The target is the bacterial small ribosomal subunit protein bS20.

Target sequence: MPNIASAKKRTRQNEKRRLKNQAEKSAIRTQEKKLRALVAEKKLEEAQKAQVQLSSLVDKAAKRNLVHKNAASRKKARTAQLVKKASAPAAT

Starting minibinder sequence: MKGLIRFLENLKPYEPENVRPSINYVIEYAKDVDRGMSLDNMIDEVRDLIEDVKETSPEALAFLEAVLRILEAQ

This is the structural model for those sequences.
Amino acid sequence: MPNIASAKKRTRQNEKRRLKNQAEKSAIRTQEKKLRALVAEKKLEEAQKAQVQLSSLVDKAAKRNLVHKNAASRKKARTAQLVKKASAPAAT
Amino acid sequence: MKGLIRFLENLKPYEPENVRPSINYVIEYAKDVDRGMSLDNMIDEVRDLIEDVKETSPEALAFLEAVLRILEAQ
């Protein structure tokens, strides 16, 4: 029965990892929605801060192979450009 | 993903300029899936693209929604 006890421990470790991964993906989606809402509301300083936080979350996820590194890089570039375009002077 | 990539590369010159960036992103995501990116990750990224364009480009929105349906159907 020692293999059963070891399998139980690994199942709990896998469940903990799955929940952590799910929480990390959820945090990224929440931050993306926050960023888009801030841009839509023209709260551009807050949008810049939200984009920095999003980049940090995405980079952490890529280091843990939760998100592919190329997808992470494209998401960072896309959201940075969104903020940059929204930060254009109001005169335009 | 090679069939989708080839189709989109052939389609791109015939689409309006405002759709082409979305086509390019989908091509790159499909290449990443062939290199080991999960389909779920690609679906998440396509949904993000939809949110980026839905208020500014109806043509890109329609394209991305079609891609999303293909991906979710396998």

All structures, and the effect of every sequence change on binding, come from computational prediction rather than measurement.

## Mutant 1

Compared with the starting design, p.Leu49Trp + p.Asp52Tyr ranks lower for predicted binding. Both swaps lie in the binder's third helix, where Leu49 rests against target Arg78 and Asp52 forms salt bridges with target Arg36 and Arg78. The mutant cannot be placed reliably on the target, so its contacts are unknown. Lost charge pairing and the bulk of two aromatic rings are both plausible causes. The starting design is kept.

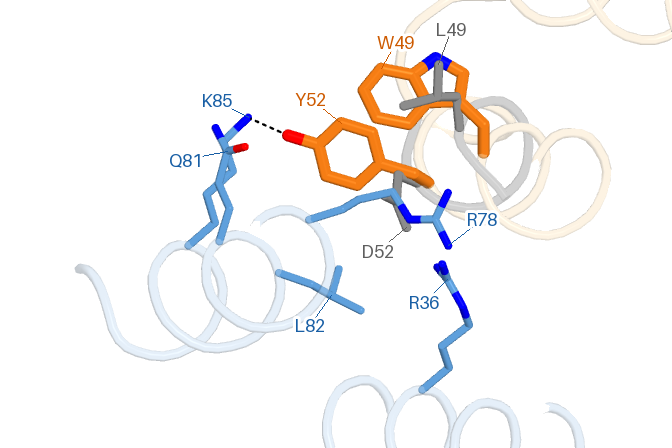
p.Leu49Trp + p.Asp52Tyr near target Arg36 and Arg78, with old side chains in gray, new ones in orange and target residues in blue. The close-ups each come from a single predicted structure, whose polar contacts are dashed; the text counts only contacts that most of the models share.

## Mutant 2

The interface of p.Glu28Met + p.Glu45Ala is likely weaker than that of the starting design. Binder Glu28, in the second helix, lies against target Arg74 and pairs with its charge. Glu45, in the third, touches target Ala71 and forms a salt bridge with Lys75. Neither methionine nor alanine can pair with a positive side chain, which may explain why no dependable complex emerges.

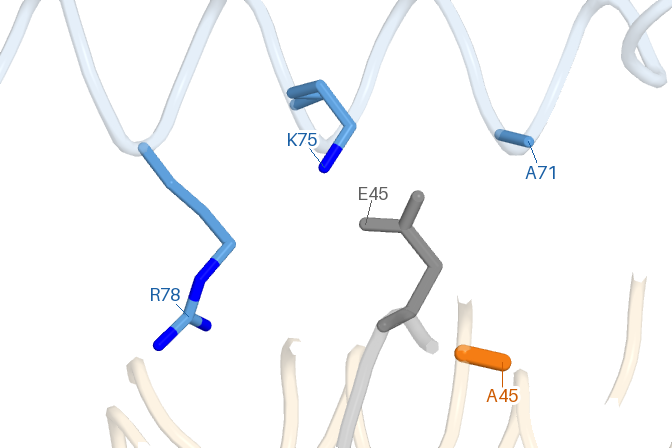
p.Glu45Ala beside target Ala71, Lys75 and Arg78.

## Mutant 3

With p.Glu28Asp + p.Met37Ala, predicted affinity falls. Aspartate keeps the charge that binder Glu28 offers target Arg74, but is one carbon shorter. Alanine removes most of Met37, a binder loop residue that leans on target His68. The mutant's position is uncertain, and either shortening could be responsible.

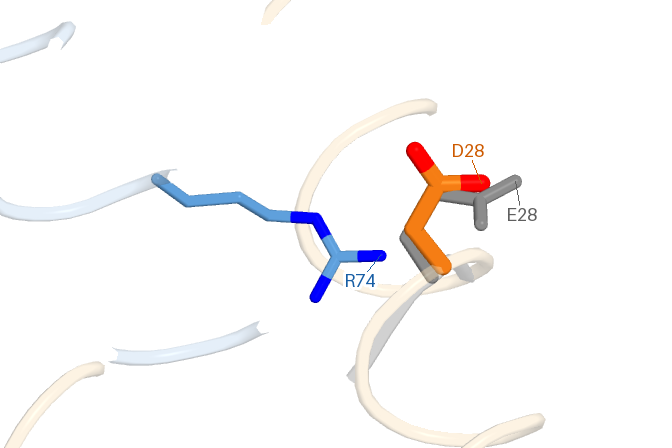
p.Glu28Asp and target Arg74, with the mutant laid onto the earlier design's pose.

## Mutant 4

The expected affinity of p.Glu28Ser + p.Leu49Gln trails that of the starting design. Serine cannot reproduce the salt bridge from binder Glu28 to target Arg74, and glutamine puts a polar amide where Leu49 offers target Arg78 a hydrocarbon surface. No trustworthy pose is available to show which matters more.

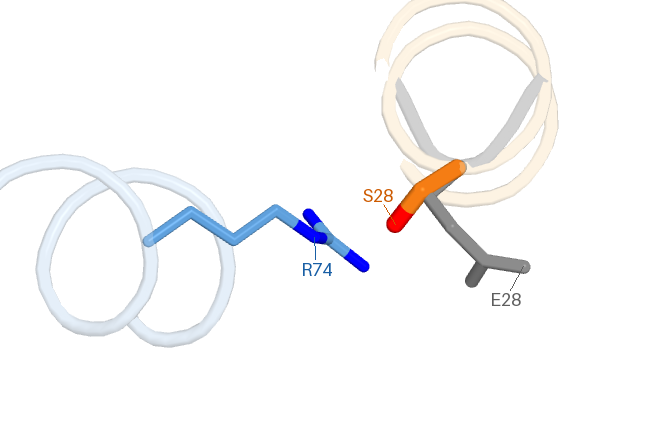
p.Glu28Ser and target Arg74, with the mutant overlaid on the earlier pose.

## Mutant 5

Set against the starting design, p.Asp32Ser + p.Glu45Trp ranks lower for modelled binding. Asp32, in the binder's second helix, touches target His68 and Asn70, hydrogen-bonds to Asn70 and forms a salt bridge with Arg74. Serine lacks its charge, while tryptophan replaces the partner of target Lys75 with a large neutral ring. Removing two acids that face a basic helix may be why the placement becomes unreliable.

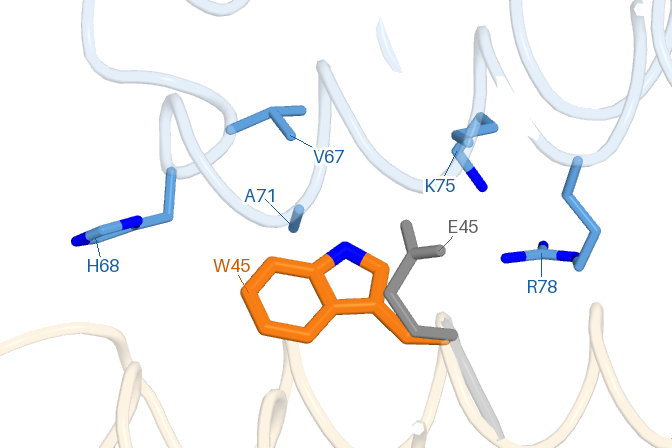
p.Glu45Trp near target His68, Ala71 and Lys75, superimposed on the earlier pose.

## Mutant 6

For p.Arg35Ala + p.Glu45Gln, the predicted interface is poorer than the starting one. Arg35, in the binder's second helix, has no stable contact with the target. Glutamine keeps the size of Glu45 but loses the charge that pairs with target Lys75. This suggests that charge matters at 45, although the binding mode is unresolved and an indirect effect of the alanine remains possible.

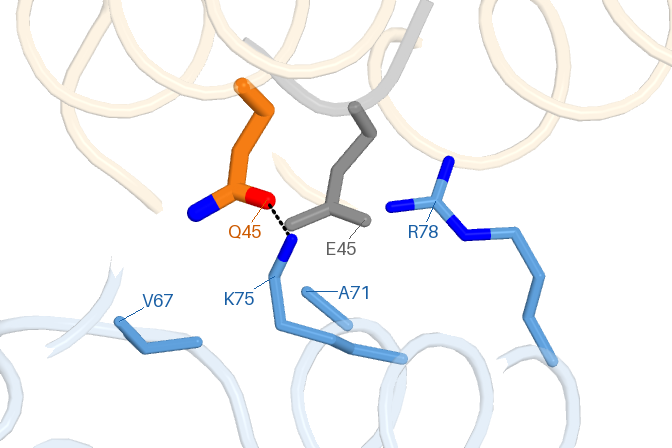
p.Glu45Gln beside target Ala71, Lys75 and Arg78.

## Mutant 7

If the binder carries p.Tyr29Ser + p.Glu45Leu, affinity will probably decrease. Tyr29, in its second helix, lies against target Arg74, and serine removes that broad surface. Leucine at 45 could in principle touch target Ala71, but cannot form a salt bridge. The prediction settles on no clear arrangement, and the starting design remains the best so far.

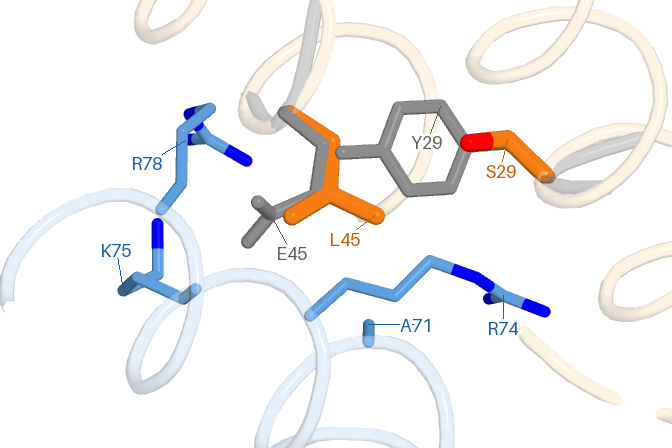
p.Tyr29Ser + p.Glu45Leu near target Ala71, Arg74 and Lys75, laid onto the earlier pose.

## Mutant 8

The computed affinity of p.Tyr29Phe + p.Leu49Val exceeds that of the starting design. Phenylalanine drops the hydroxyl but keeps the ring against target Arg74, whose flat guanidinium group suits an aromatic neighbor. The smaller Val49 no longer makes steady contact with target Arg78.

The salt bridges also rearrange. Binder Glu45 switches from target Lys75 to Arg74, and binder Glu28 loses contact with Arg74, so that earlier pairing is evidently dispensable. The gain may reflect a better seating around Arg74, but cannot be assigned to one swap. Both are carried forward.

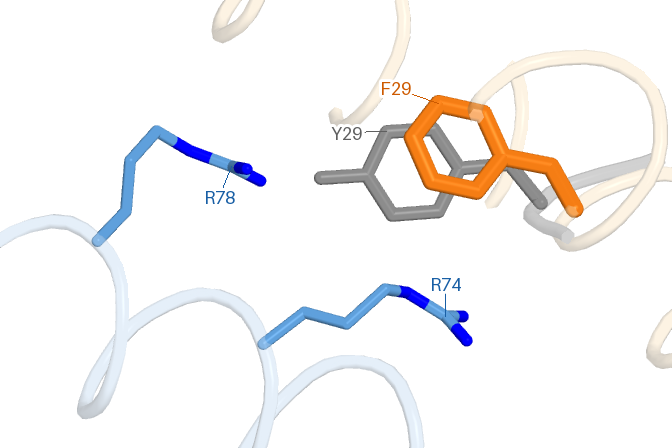
p.Tyr29Phe beside target Arg74 and Arg78.

## Mutant 9

Relative to mutant 8, p.Glu45Asp + p.Glu59Met ranks lower for predicted binding. Binder Glu45 now touches target Ala71 and pairs with Arg74, whereas Glu59, in the fourth helix, has no lasting target contact. Aspartate preserves the charge at 45 but may fit this spot less well. With no reliable pose, a cost from changing residue 59 cannot be excluded.

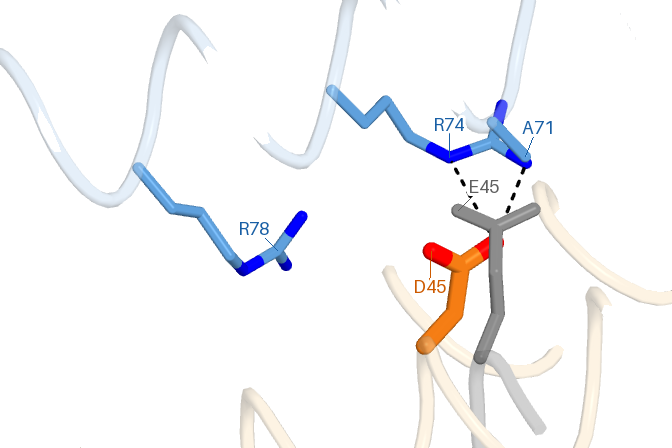
p.Glu45Asp beside target Ala71, Arg74 and Arg78.

## Mutant 10

The interface of p.Asp32Ala + p.Asp52Asn is likely much weaker than that of the best design so far. Alanine can supply neither the hydrogen bond from binder Asp32 to target Asn70 nor its salt bridge to Arg74. Asparagine resembles Asp52 in shape but has no charge for target Arg36 and Arg78. The mutant finds no convincing position, consistent with these acids anchoring two separate helices.

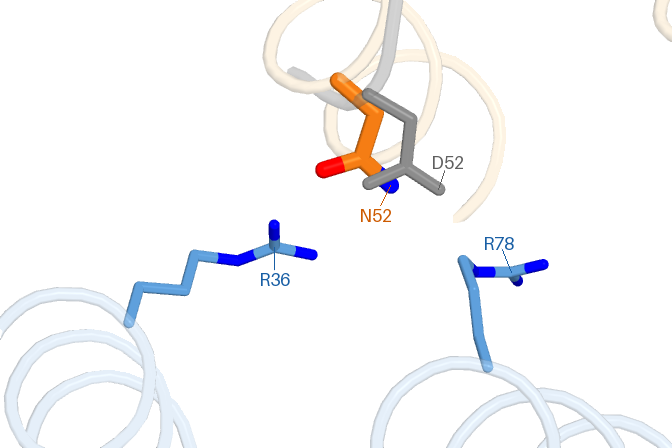
p.Asp52Asn with target Arg36 and Arg78, overlaid on the earlier pose.

## Mutant 11

With p.Gly36Gln + p.Glu45Tyr, affinity is expected to drop sharply. Binder Gly36 sits in a loop and only grazes target His68. Glutamine adds bulk there and may restrict the turn of the backbone. Tyrosine at 45 gives up the charge facing target Arg74. Either could contribute, and the modelled complex is too uncertain to separate them.

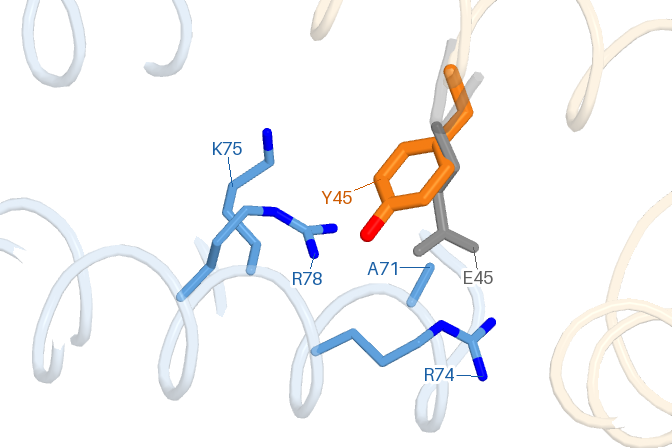
p.Glu45Tyr near target Ala71, Arg74 and Lys75, superimposed on the earlier pose.

## Mutant 12

The predicted affinity of p.Ser22Val + p.Tyr25Glu surpasses that of mutant 8. Both positions are in the binder's second helix. Tyr25, which initially rests on target Arg74 and Arg78, only brushes Arg78 in mutant 8, and glutamate turns that marginal contact into a salt bridge. Residue 22 makes no steady target contact before or after. The new charge pair is the likelier explanation, though it is not tested alone. Both swaps are kept.

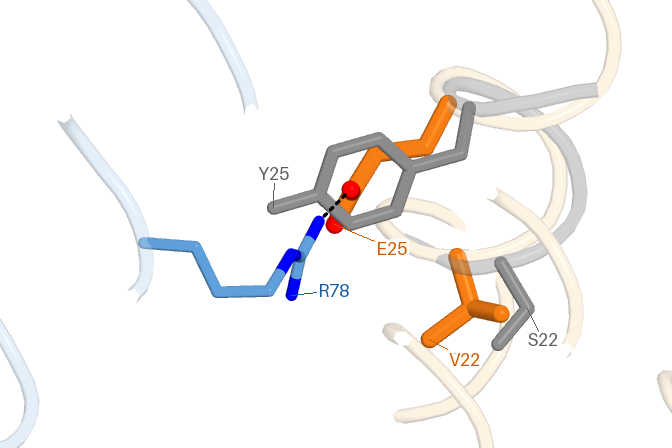
p.Ser22Val + p.Tyr25Glu with target Arg78.

## Mutant 13

Compared with mutant 12, p.Glu25Lys + p.Glu45Arg ranks far lower for computed binding. Both swaps reverse a charge, putting positive side chains where the binder's glutamates pair with target Arg78 and Arg74, respectively. No dependable pose results. Repulsion from the target's basic helix is the natural inference.

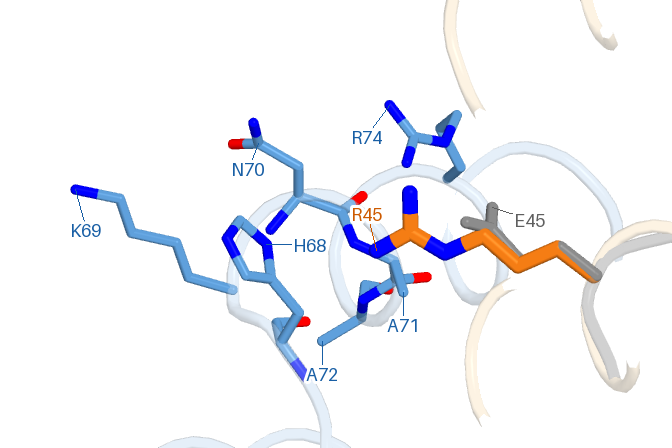
p.Glu45Arg near target Asn70, Ala71 and Arg74, laid onto the earlier pose.

## Mutant 14

The modelled interface of p.Phe29Ser + p.Asn41Gln is weaker than that of the best design so far. Ser29 scarcely reaches target Arg74, which the ring had covered. Gln41, in the binder's third helix, keeps the asparagine's hydrogen bond to the backbone of target His68 and adds contact with Val67.

Elsewhere, binder Glu45 trades contact with target Ala71 for packing against Arg74, Asp48 gains a backbone hydrogen bond with target Arg36, and Val49 meets target Arg78. Losing the ring may outweigh these additions.

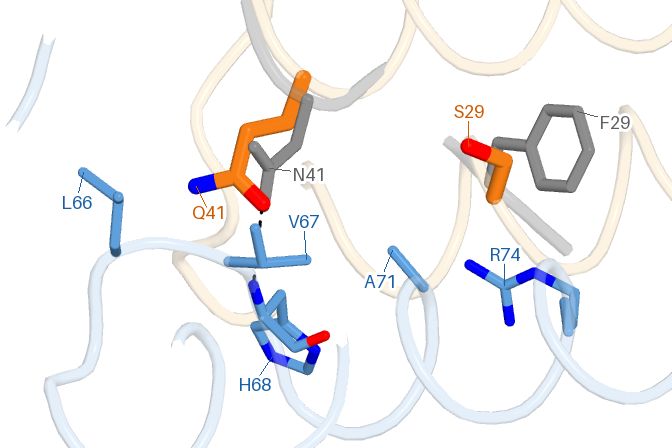
p.Phe29Ser + p.Asn41Gln with target Val67, His68 and Arg74.

## Mutant 15

Given p.Asp32Tyr + p.Asp52Leu, affinity will probably fall steeply. Binder Asp32 engages target Asn70 and Arg74, and Asp52 engages target Arg36 and Arg78. The replacements offer more surface but no charge, and the mutant cannot be docked with confidence. As with the alanine and asparagine of mutant 10, neutral residues seem poor substitutes for this pair of acids.

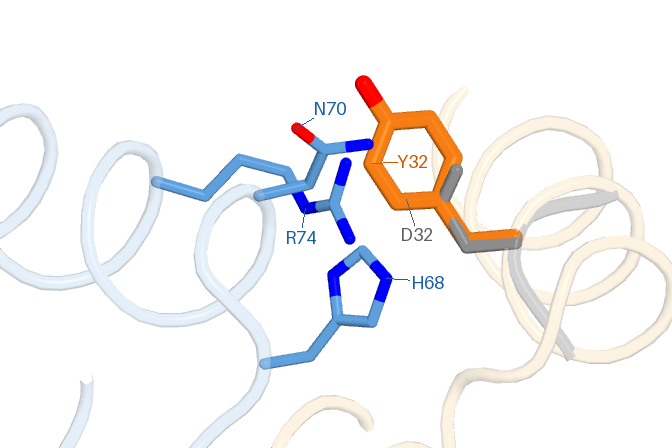
p.Asp32Tyr near target His68, Asn70 and Arg74, overlaid on the earlier pose.

## Mutant 16

The expected affinity of p.Glu25Phe + p.Phe29Val falls short of that of mutant 12. Binder residue 25 gives up its salt bridge with target Arg78 and lies against Arg74, which the smaller Val29 also touches. Around target Arg78, binder Asp48 gains a salt bridge and Val49 gains contact, while Asp52 loses its packing. Moving the ring one helical turn apparently does not make up for losing the acid at 25 and the ring at 29.

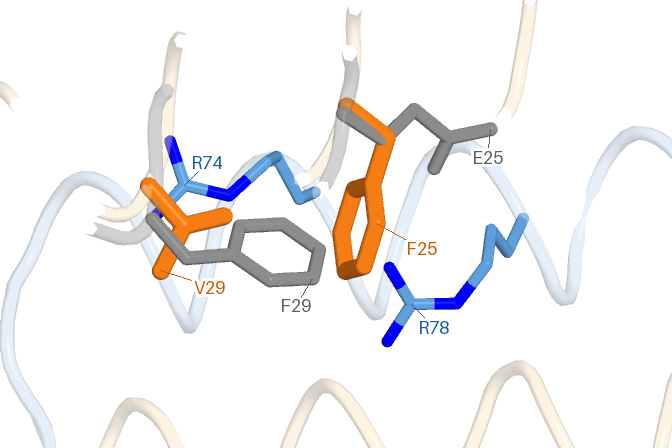
p.Glu25Phe + p.Phe29Val with target Arg74 and Arg78.

## Mutant 17

Set against mutant 12, p.Asn41Asp + p.Arg69Glu ranks higher for predicted binding. Binder Asp41 retains the hydrogen bond to the backbone of target His68. Residue 69, in the binder's fourth helix, has no stable target contact in either form, so the contacts do not explain the gain. A charged carboxylate may accept the hydrogen bond more strongly, or the more negative binder may better complement this basic target. Both swaps are carried forward.

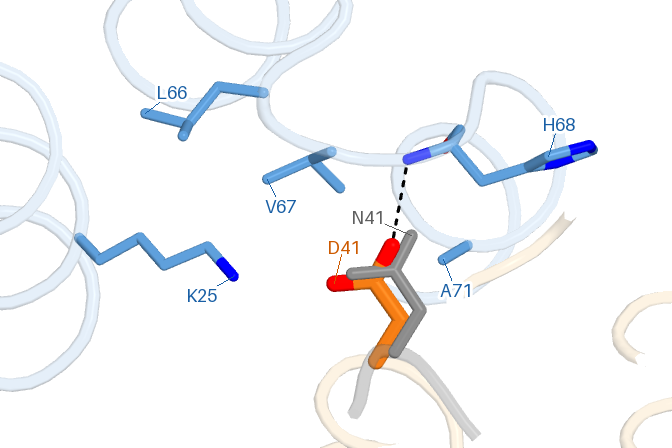
p.Asn41Asp beside target Val67, His68 and Ala71.

## Mutant 18

For p.Glu45Asp + p.Asp52Tyr, the interface is likely far poorer than that of mutant 17. Binder Asp45 forms salt bridges with target Arg74 and Arg78, but loses the glutamate's packing against Ala71 and Arg74. Tyr52 loses the contacts with target Arg36 and Arg78 and merely skims Lys85. Binder Asp41 picks up target Val67 and Ala71, without rescuing the result. The lost salt bridges at 52 are a plausible cause, though Asp45 may share the blame.

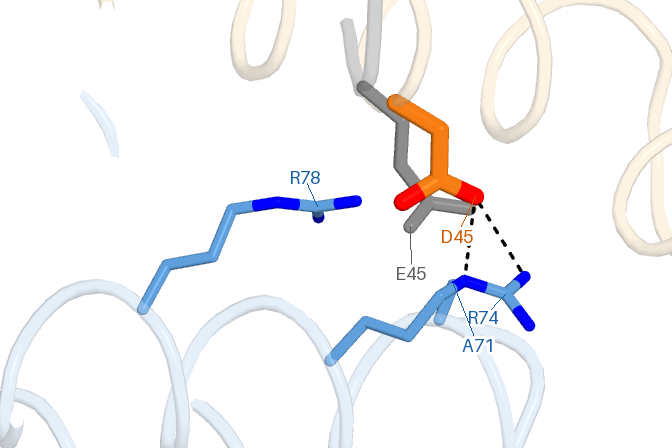
p.Glu45Asp beside target Ala71, Arg74 and Arg78.

## Mutant 19

With p.Glu25Asp + p.Met37Thr, predicted affinity drops greatly. Binder Asp25 keeps its charge but hardly reaches target Arg78, and the salt bridge disappears. Thr37 loses the methionine's contact with target His68. Binder Asp32 also lets go of target Asn70, and Asp41 loses its hydrogen bond to His68. Side-chain reach appears to matter at one or both positions, with effects that spread to other contacts.

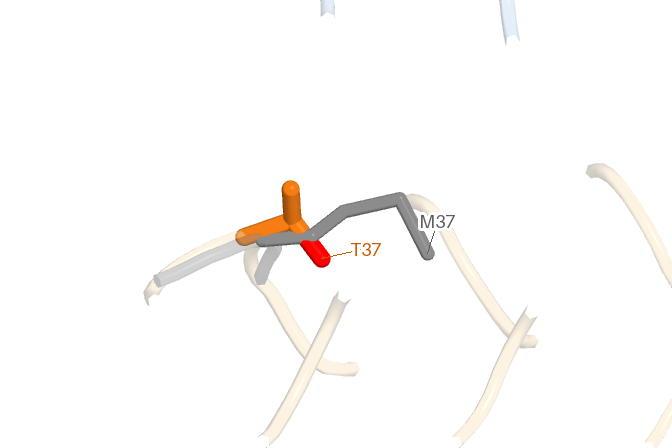
p.Met37Thr, with the old binder laid onto the new pose and no target residue close enough to be drawn.

## What the target wants from a binder

Mutant 17 is the best design overall, with a confidently modelled interface and predicted binding far better than at the start. It carries p.Ser22Val + p.Tyr25Glu + p.Tyr29Phe + p.Asn41Asp + p.Leu49Val + p.Arg69Glu.

Final sequence: MKGLIRFLENLKPYEPENVRPVINEVIEFAKDVDRGMSLDDMIDEVRDVIEDVKETSPEALAFLEAVLEILEAQ

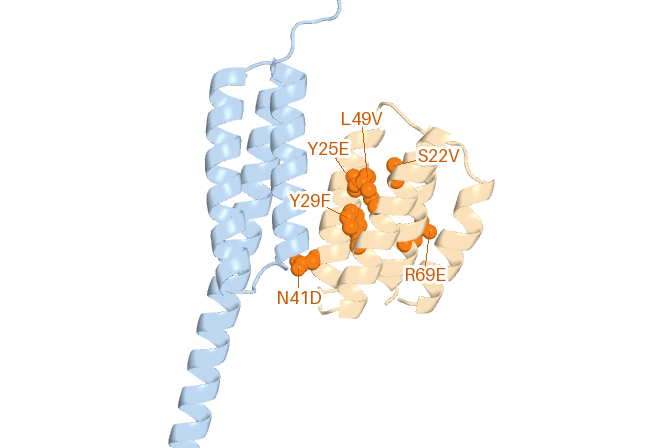
The final complex, with the target in pale blue, the binder in pale orange and side chains that differ from the start as orange spheres.

The predictions favor an acidic binder face matched to the target's arginines. Binder Glu25 reaches target Arg78, Asp32 engages Asn70 and Arg74, Glu45 lies against Ala71 and pairs with Arg74, and Asp52 bridges Arg36 and Arg78. Binder Asp48 pairs with target Lys75, despite sitting near the like charge of target Glu32, and binder Glu51 rests on target Arg36. Neither of those two binder positions is varied here.

Alongside these charges, the predictions favor an aromatic ring at binder position 29 against target Arg74, a long methionine at 37 against target His68, and an aspartate at 41 to accept a hydrogen bond from the His68 backbone. A small hydrophobic residue suffices at 49.

Because every mutant changes two residues, each preference is an inference. Taken together, the predictions argue against neutralizing the acids at 25, 32, 45 and 52, putting positive charges at 25 and 45, shortening those two glutamates even to aspartate, or trimming the side chains at 29 and 37.